Q: The target is the type II toxin-antitoxin system mRNA interferase toxin of the RelE/StbE family.

Target sequence: MLIEWAPAARVQLRQITDYLSDRNPVAALELNRAIEASVLALSRRPHLYRPGRVIGTREMVVHPNYLVVYQVTDNIRVLSVVHARQRYPK

Starting minibinder: SREELAKELVKAAGKYKKKDKFVYNIFYLIAKYLDEEIIRLALELLKSGKSPKEIQEELAKQDIKDKAHLFIISKWQRRMEREERRRRQ

Co-folded model of the target and the binder:
Amino acid sequence: MLIEWAPAARVQLRQITDYLSDRNPVAALELNRAIEASVLALSRRPHLYRPGRVIGTREMVVHPNYLVVYQVTDNIRVLSVVHARQRYPK
Amino acid sequence: SREELAKELVKAAGKYKKKDKFVYNIFYLIAKYLDEEIIRLALELLKSGKSPKEIQEELAKQDIKDKAHLFIISKWQRRMEREERRRRQ
Repeated sequence: MLIEWAPAARVQLRQITDYLSDRNPVAALELNRAIEASVLALSRRPHLYRPGRVIGTREMVVHPNYLVVYQVTDNIRVLSVVHARQRYPK
Repeated sequence: SREELAKELVKAAGKYKKKDKFVYNIFYLIAKYLDEEIIRLALELLKSGKSPKEIQEELAKQDIKDKAHLFIISKWQRRMEREERRRRQ
């Protein structure tokens, strides 16, 4: 299965890691690597994680404070990266 | 060895530990995650008295596809851009 990133998810990841890097660039790099590794692992276990708040999506908890929202079709489509306490869908 | 160069880089970057924690942490990341050749270049530039801006510019010129390298350079550049905008305010 191929991994696709929606533009919004790329922007959200960049915004999260930019915010963290000003305070702690070590934590920012480590979070980014963990998210990318977890997303790559989805190709092997696409249905491991719970259904998301939006019908047809799933939520992967990568870190206690961060969720990856994704969809499984013929490919894995990463829809968003959000803080666990942030409202979604908006 | 890579391990020895990494220890030297962190030690040399120690002058930033209290003056510019972000820059210190950047050198720590370079030492921890990047290849020996990049660690050696960063150490040489730092020991020669180059500024963090000059070092960032030289590291950005390297034709490296390593995701950690690109991440570090991108965050460093964006920080410098934000600091420049703040000075103009």

A: Every structure and outcome here is a computed prediction, with nothing measured in a lab.

Q: Is binding better after the binder replacements p.Phe22Pro + p.Phe71Ile, or not?

A: It's predicted to be far worse, with no reliable binding pose. The binder's Phe22 originally rests against target Ser21 and Pro25, and its Phe71 against target Thr17, Ala28, Leu29 and Asn32. Both rings go, and proline may also distort helix 2, so the blame can't be assigned.

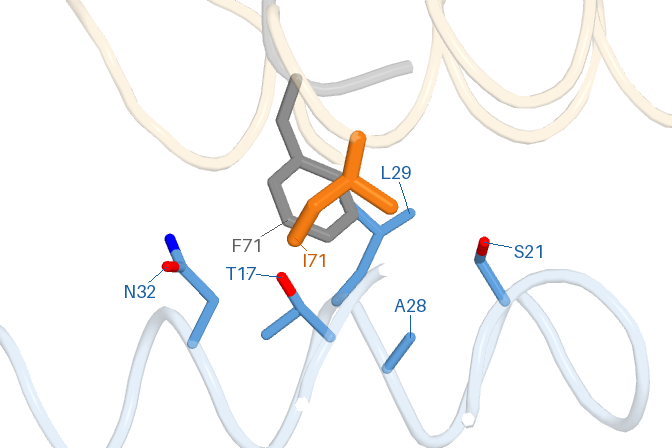
Replacement p.Phe71Ile, with the old side chain gray, the new one orange, and target Thr17, Ser21, Ala28, Leu29 and Asn32 blue. Throughout, dashed lines are the polar contacts of just the one model drawn; the text counts only contacts that most of the models share.

Q: Following p.Tyr28Ile, how does the binder compare with the parent sequence, the best design so far?

A: Predicted binding is comparable, so the parent sequence stays. The tyrosine on helix 2 lies against target Val26, which isoleucine only grazes. That contact seems to contribute little.

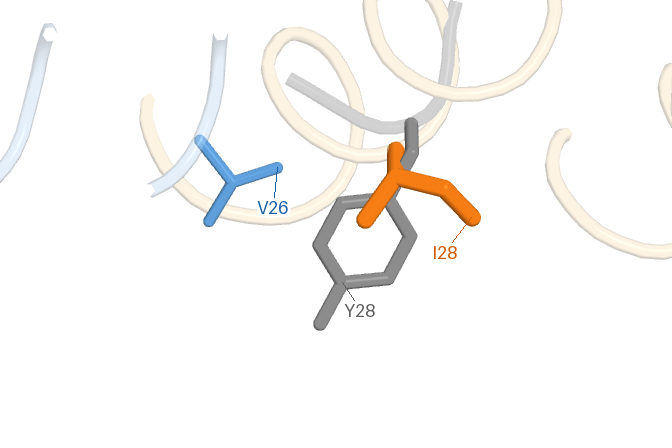
Replacement p.Tyr28Ile beside target Val26.

Q: Should p.Ile26Glu go into the next round of affinity maturation?

A: No; it's predicted to undermine binding severely. This helix 2 isoleucine only brushes target Pro25, yet with glutamate the binder can't be placed reliably. A charge may be costly in a sheltered spot, or may disturb the binder's own packing.

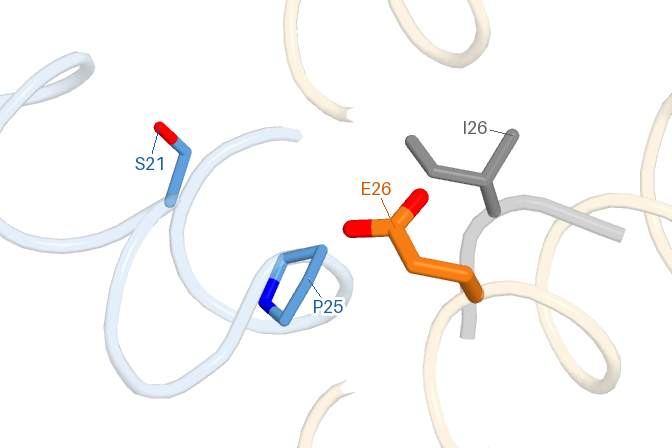
Replacement p.Ile26Glu with target Ser21 and Pro25.

Q: Is binding better after p.Arg78Ser?

A: Not better; the prediction is about unchanged. On helix 5, the arginine forms a salt bridge with target Asp18 but also presses against the like-charged target Arg14. Serine makes no lasting contact, so losing attraction and repulsion together may even out.

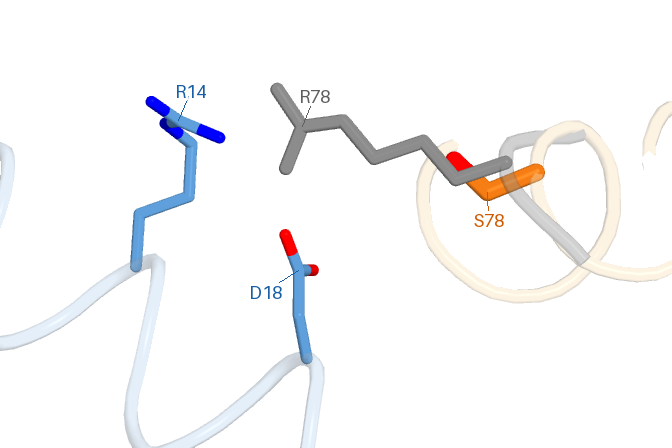
Replacement p.Arg78Ser with target Arg14 and Asp18.

Q: How does p.Phe22Ile + p.Arg78Lys compare with the parent sequence?

A: It's predicted to bind far worse, and its pose is uncertain. Since binder position 78 tolerates serine, suspicion falls on losing the ring against target Ser21 and Pro25, though that replacement isn't isolated.

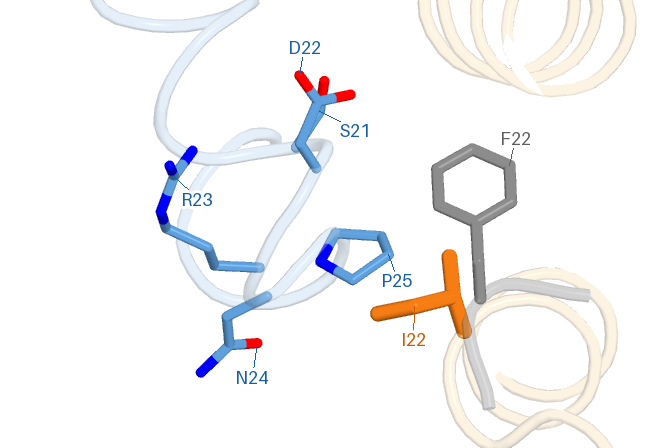
Replacement p.Phe22Ile with the target stretch from Ser21 to Pro25.

Q: Should p.Phe22Gln + p.Arg78Tyr be carried forward?

A: No; modelled binding falls sharply, leaving no trustworthy contacts to read. Polar glutamine may be a poor substitute for a ring against target Pro25. Tyrosine could contribute too, as it adds bulk and can't form the salt bridge to target Asp18.

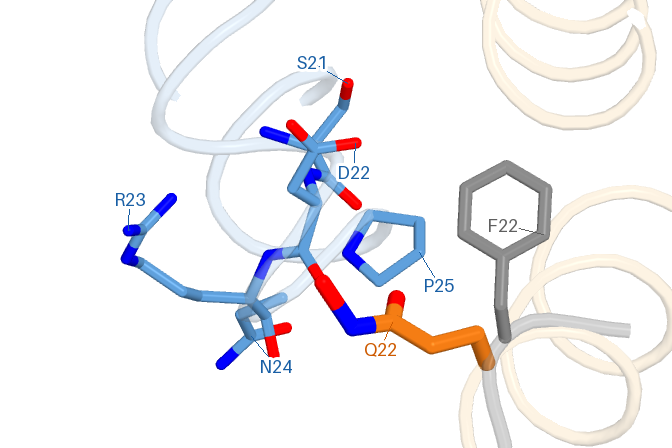
Replacement p.Phe22Gln with target residues Ser21 through Pro25.

Q: Does p.Lys32Ser make binding better, or not?

A: No, predicted binding is worse, and the pose becomes doubtful. The helix 2 lysine pairs with target Glu30. Short, neutral serine can't supply that salt bridge, which probably explains the loss.

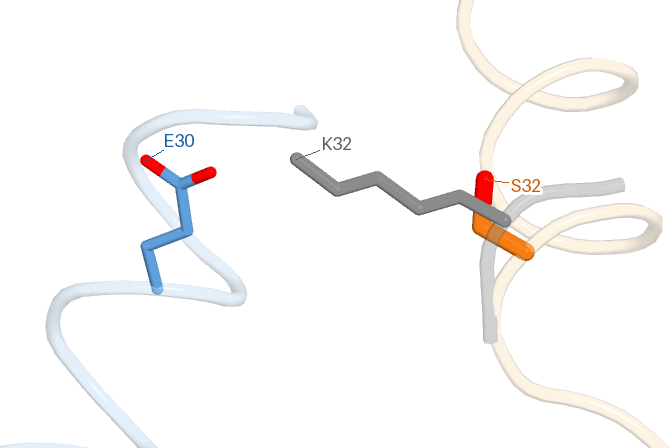
Replacement p.Lys32Ser with target Glu30.

Q: Following p.Phe71Lys, how does the binder compare?

A: It's expected to bind far worse than the parent sequence, with no dependable pose. The helix 5 phenylalanine covers target Thr17, Ala28, Leu29 and Asn32. A flexible, charged lysine probably suits the nonpolar surface of that patch poorly.

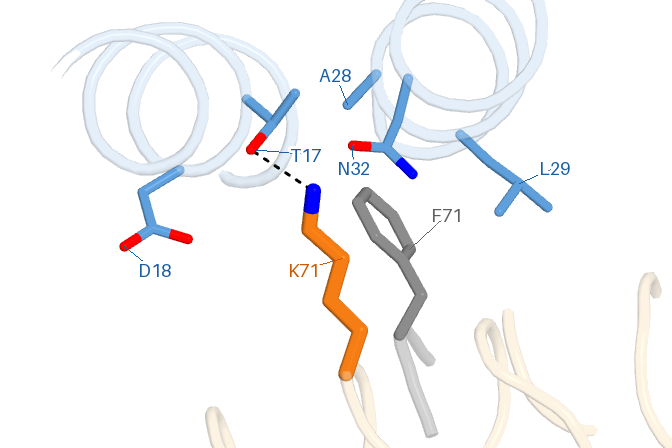
Replacement p.Phe71Lys with target Thr17, Asp18, Ala28, Leu29 and Asn32.

Q: Should p.Ala68Met go into the next round?

A: No; it's predicted to weaken binding greatly. The helix 5 alanine just reaches target Leu29 and Arg33. Methionine may crowd that space without complementing the arginine's charge, but its pose is too uncertain to tell.

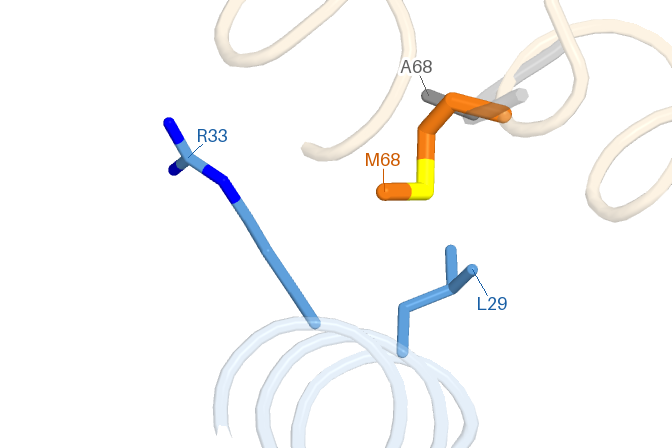
Replacement p.Ala68Met with target Leu29 and Arg33.

Q: Is binding better after p.His69Phe + p.Ile72Leu?

A: It's computed to be worse, without a clear pose. On the binder's helix 5, His69 has no stable target contact and Ile72 only skims target Leu29. Those contacts don't explain the drop, and either replacement could be responsible.

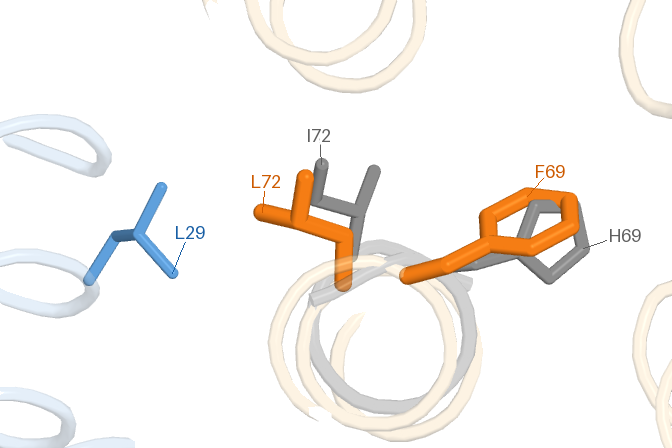
Replacements p.His69Phe + p.Ile72Leu with target Leu29.

Q: How does p.Leu41Ile + p.His69Tyr fare against the parent sequence?

A: Predicted binding is far worse, and the complex is poorly defined. Neither the binder's Leu41, on helix 3, nor its His69 steadily touches the target. The contacts offer no explanation, though altered packing within the binder is possible.

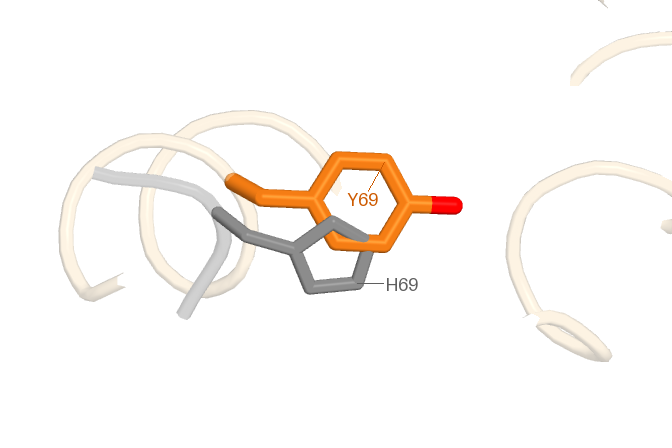
Replacement p.His69Tyr, with no target residue near enough to draw.

Q: Should p.Ser74Glu be carried forward?

A: Yes; it's predicted to boost binding greatly, and it joins the parent sequence. Neither side chain at this helix 5 position holds a target contact, so the effect looks indirect. Binder Arg78 escapes its closeness to target Arg14, settles against target Asp18 and gains a salt bridge to target Asp22, while binder Arg79 loses its own bridge there. Binder Ala68 also closes on target Leu29. Glutamate, one helical turn from Arg78, may help orient that arginine.

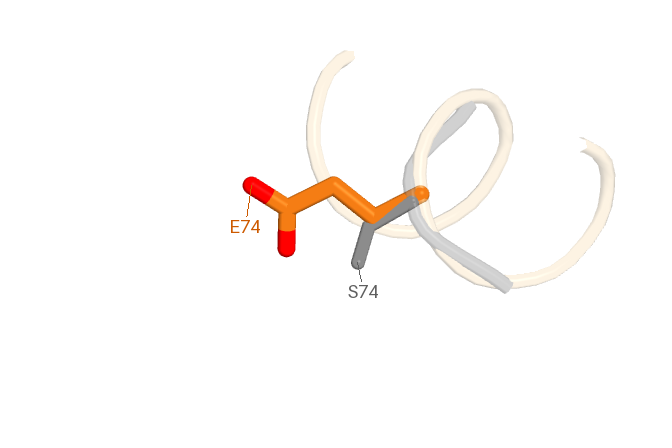
Replacement p.Ser74Glu, with no target residue near enough to draw.

Q: Is binding better after p.Asn25Asp + p.Ala68Asp, or not?

A: Better, yes, in the prediction, and both enter the parent sequence. Binder Asp25 lies against target Pro25 and Val26, as the asparagine does. Binder Asp68 keeps the contact with target Leu29 and adds packing and a salt bridge with target Arg33. That charge pair is a plausible cause, but neither replacement is tested alone.

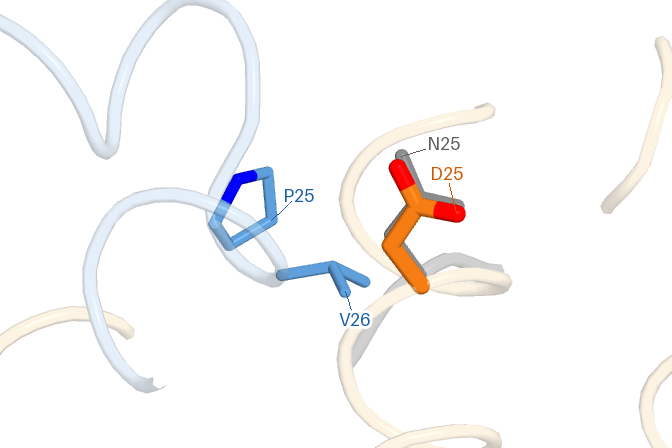
Replacement p.Asn25Asp with target Pro25 and Val26.

Q: Following p.Phe22His + p.Asp68Gln, how does the binder compare?

A: It's predicted to bind far worse than the parent sequence, with no credible pose. Histidine offers target Pro25 a more polar ring, and neutral glutamine can't keep the salt bridge to target Arg33. Either or both may matter.

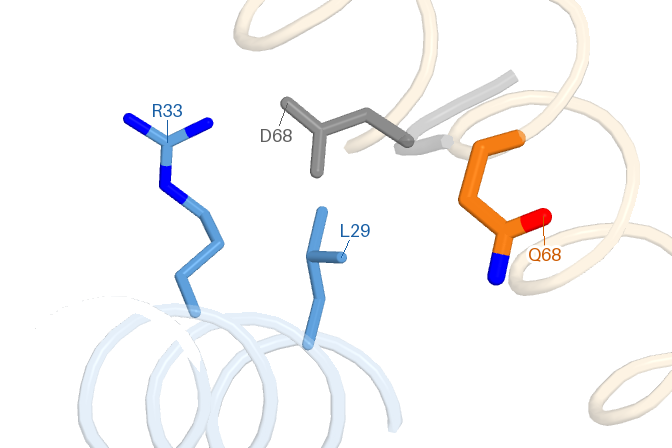
Replacement p.Asp68Gln, laid onto the parent sequence's pose, with target Leu29 and Arg33.

Q: Should p.Phe71Ala go into the next round?

A: No; expected binding drops steeply. Of the target patch under the ring, alanine only grazes Leu29. Binder Asp68 also loses target Leu29, and binder Lys75 loses its hydrogen bond and packing with target Thr17. Together with the lysine result, this suggests the position needs nonpolar bulk, which also helps seat its neighbors.

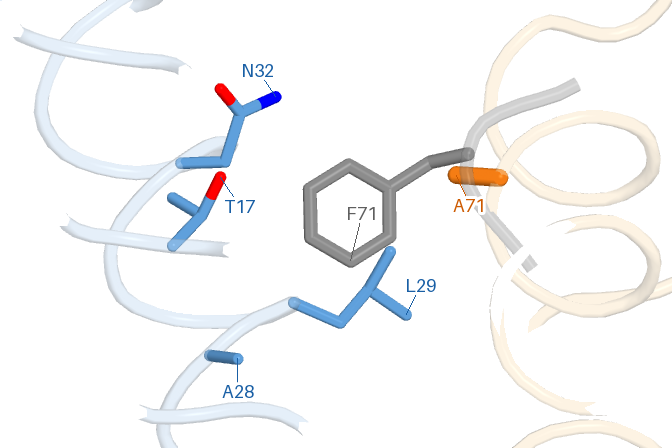
Replacement p.Phe71Ala with target Thr17, Ala28, Leu29 and Asn32.

Q: Does binding improve with p.Tyr33Glu?

A: No, it's modelled as worse. The helix 2 tyrosine lies across target Leu29, Glu30 and Arg33, hydrogen bonding to Glu30. Glutamate keeps target Leu29 and forms a salt bridge with target Arg33, but gives up Glu30, as does binder Lys32. Other contacts shift both ways. The new acid may repel target Glu30, costing more than its bridge earns.

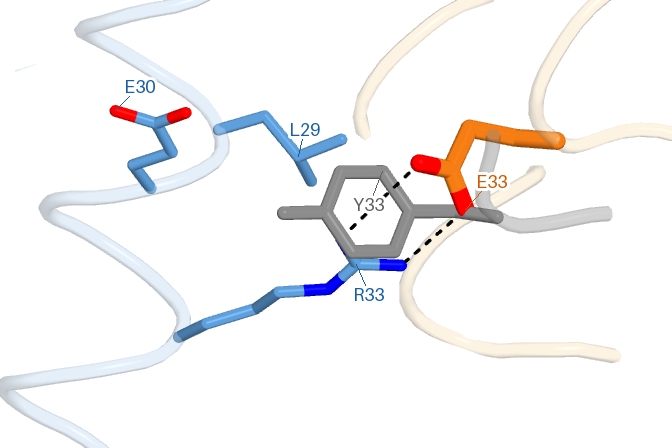
Replacement p.Tyr33Glu with target Leu29, Glu30 and Arg33.

Q: How does the binder with p.Leu29Tyr compare with the parent sequence?

A: Its predicted binding is far worse. The binder's leucine, on helix 2, fits against target Pro25, Val26 and Leu29, and tyrosine loses the proline. Binder Phe22 and Ile26 gain contacts, but binder Asp25, Tyr33 and Ile72 lose packing. The larger side chain probably shifts how the helices sit on the target.

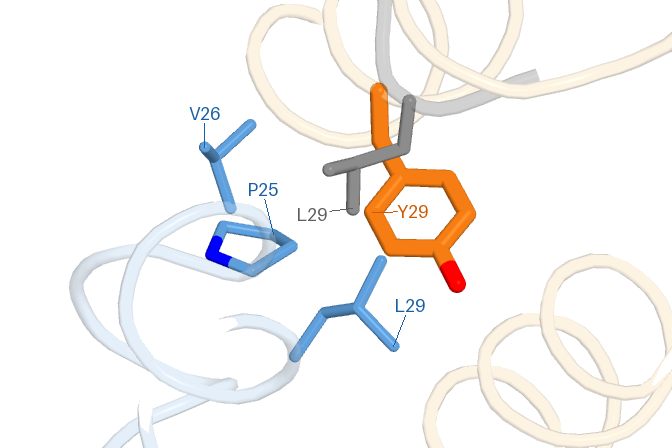
Replacement p.Leu29Tyr with target Pro25, Val26 and Leu29.

Q: Should p.Asp35Ser be carried forward?

A: It's optional; predicted binding seems unaffected, and the parent sequence keeps aspartate. Neither residue at this loop position steadily touches the target, which may be why it matters little.

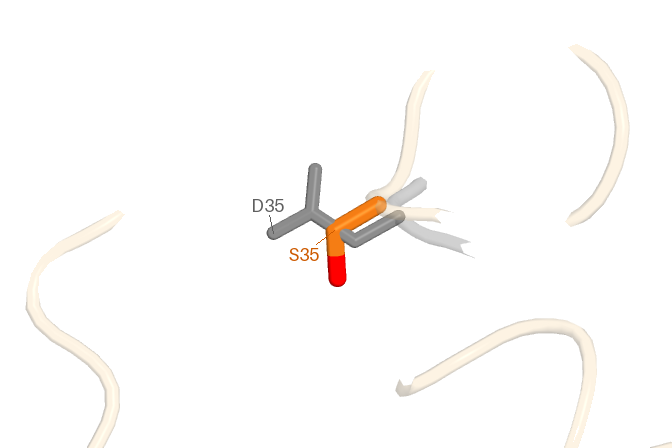
Replacement p.Asp35Ser, with no target residue near enough to draw.

Q: Is binding better after p.Arg79His, or not?

A: Not better; it's predicted to be about the same, so arginine stays. Histidine drops a hydrogen bond from helix 5 to the backbone of target Asp22, and binder Arg78 loses its bond to the backbone of target Asp18. Binder Arg82 gains packing against target Asp22, which may compensate.

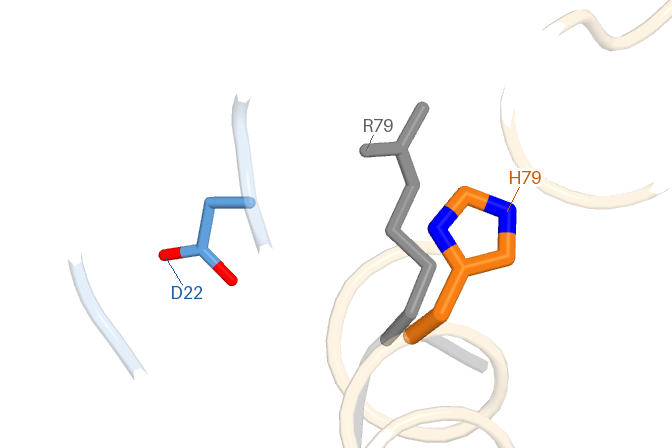
Replacement p.Arg79His with target Asp22.

Q: Which design is best overall?

A: The one carrying p.Asn25Asp + p.Ala68Asp + p.Ser74Glu, which is predicted to bind far better than the start and has a confidently modelled interface.

Its sequence is: SREELAKELVKAAGKYKKKDKFVYDIFYLIAKYLDEEIIRLALELLKSGKSPKEIQEELAKQDIKDKDHLFIIEKWQRRMEREERRRRQ

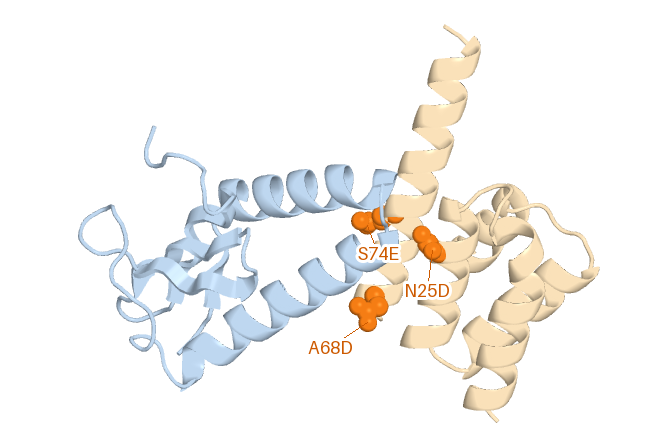
The whole final complex, with the target pale blue, the binder pale orange and side chains that differ from the start as orange spheres.

Q: What does this target want from a binder?

A: The predictions favor a nonpolar center on binder helices 2 and 5. That means a large hydrophobic side chain like Phe71 over target Thr17, Ala28, Leu29 and Asn32, and a leucine-sized one at binder position 29 against target Pro25, Val26 and Leu29. They also favor keeping binder Ile26 and probably Phe22, although the latter only ever changes alongside another residue.

Around that center, they favor matched polar partners: binder Lys32 and Tyr33 for target Glu30, and probably binder Asp68 for target Arg33. Binder Lys75, Arg78 and Arg82 meet the target's acidic Asp18 and Asp22, with binder Glu74 apparently helping indirectly. Binder positions 28, 35 and 79 tolerate the replacements tried, as does 78 with serine before Glu74 is present.

The predictions argue against shrinking or charging binder position 71, putting an acid at 26 or 33, removing the charge at 32, and adding a bulky side chain at 29 or 68. Even binder residues with little target contact, such as Leu41, His69 and Ile72, call for caution.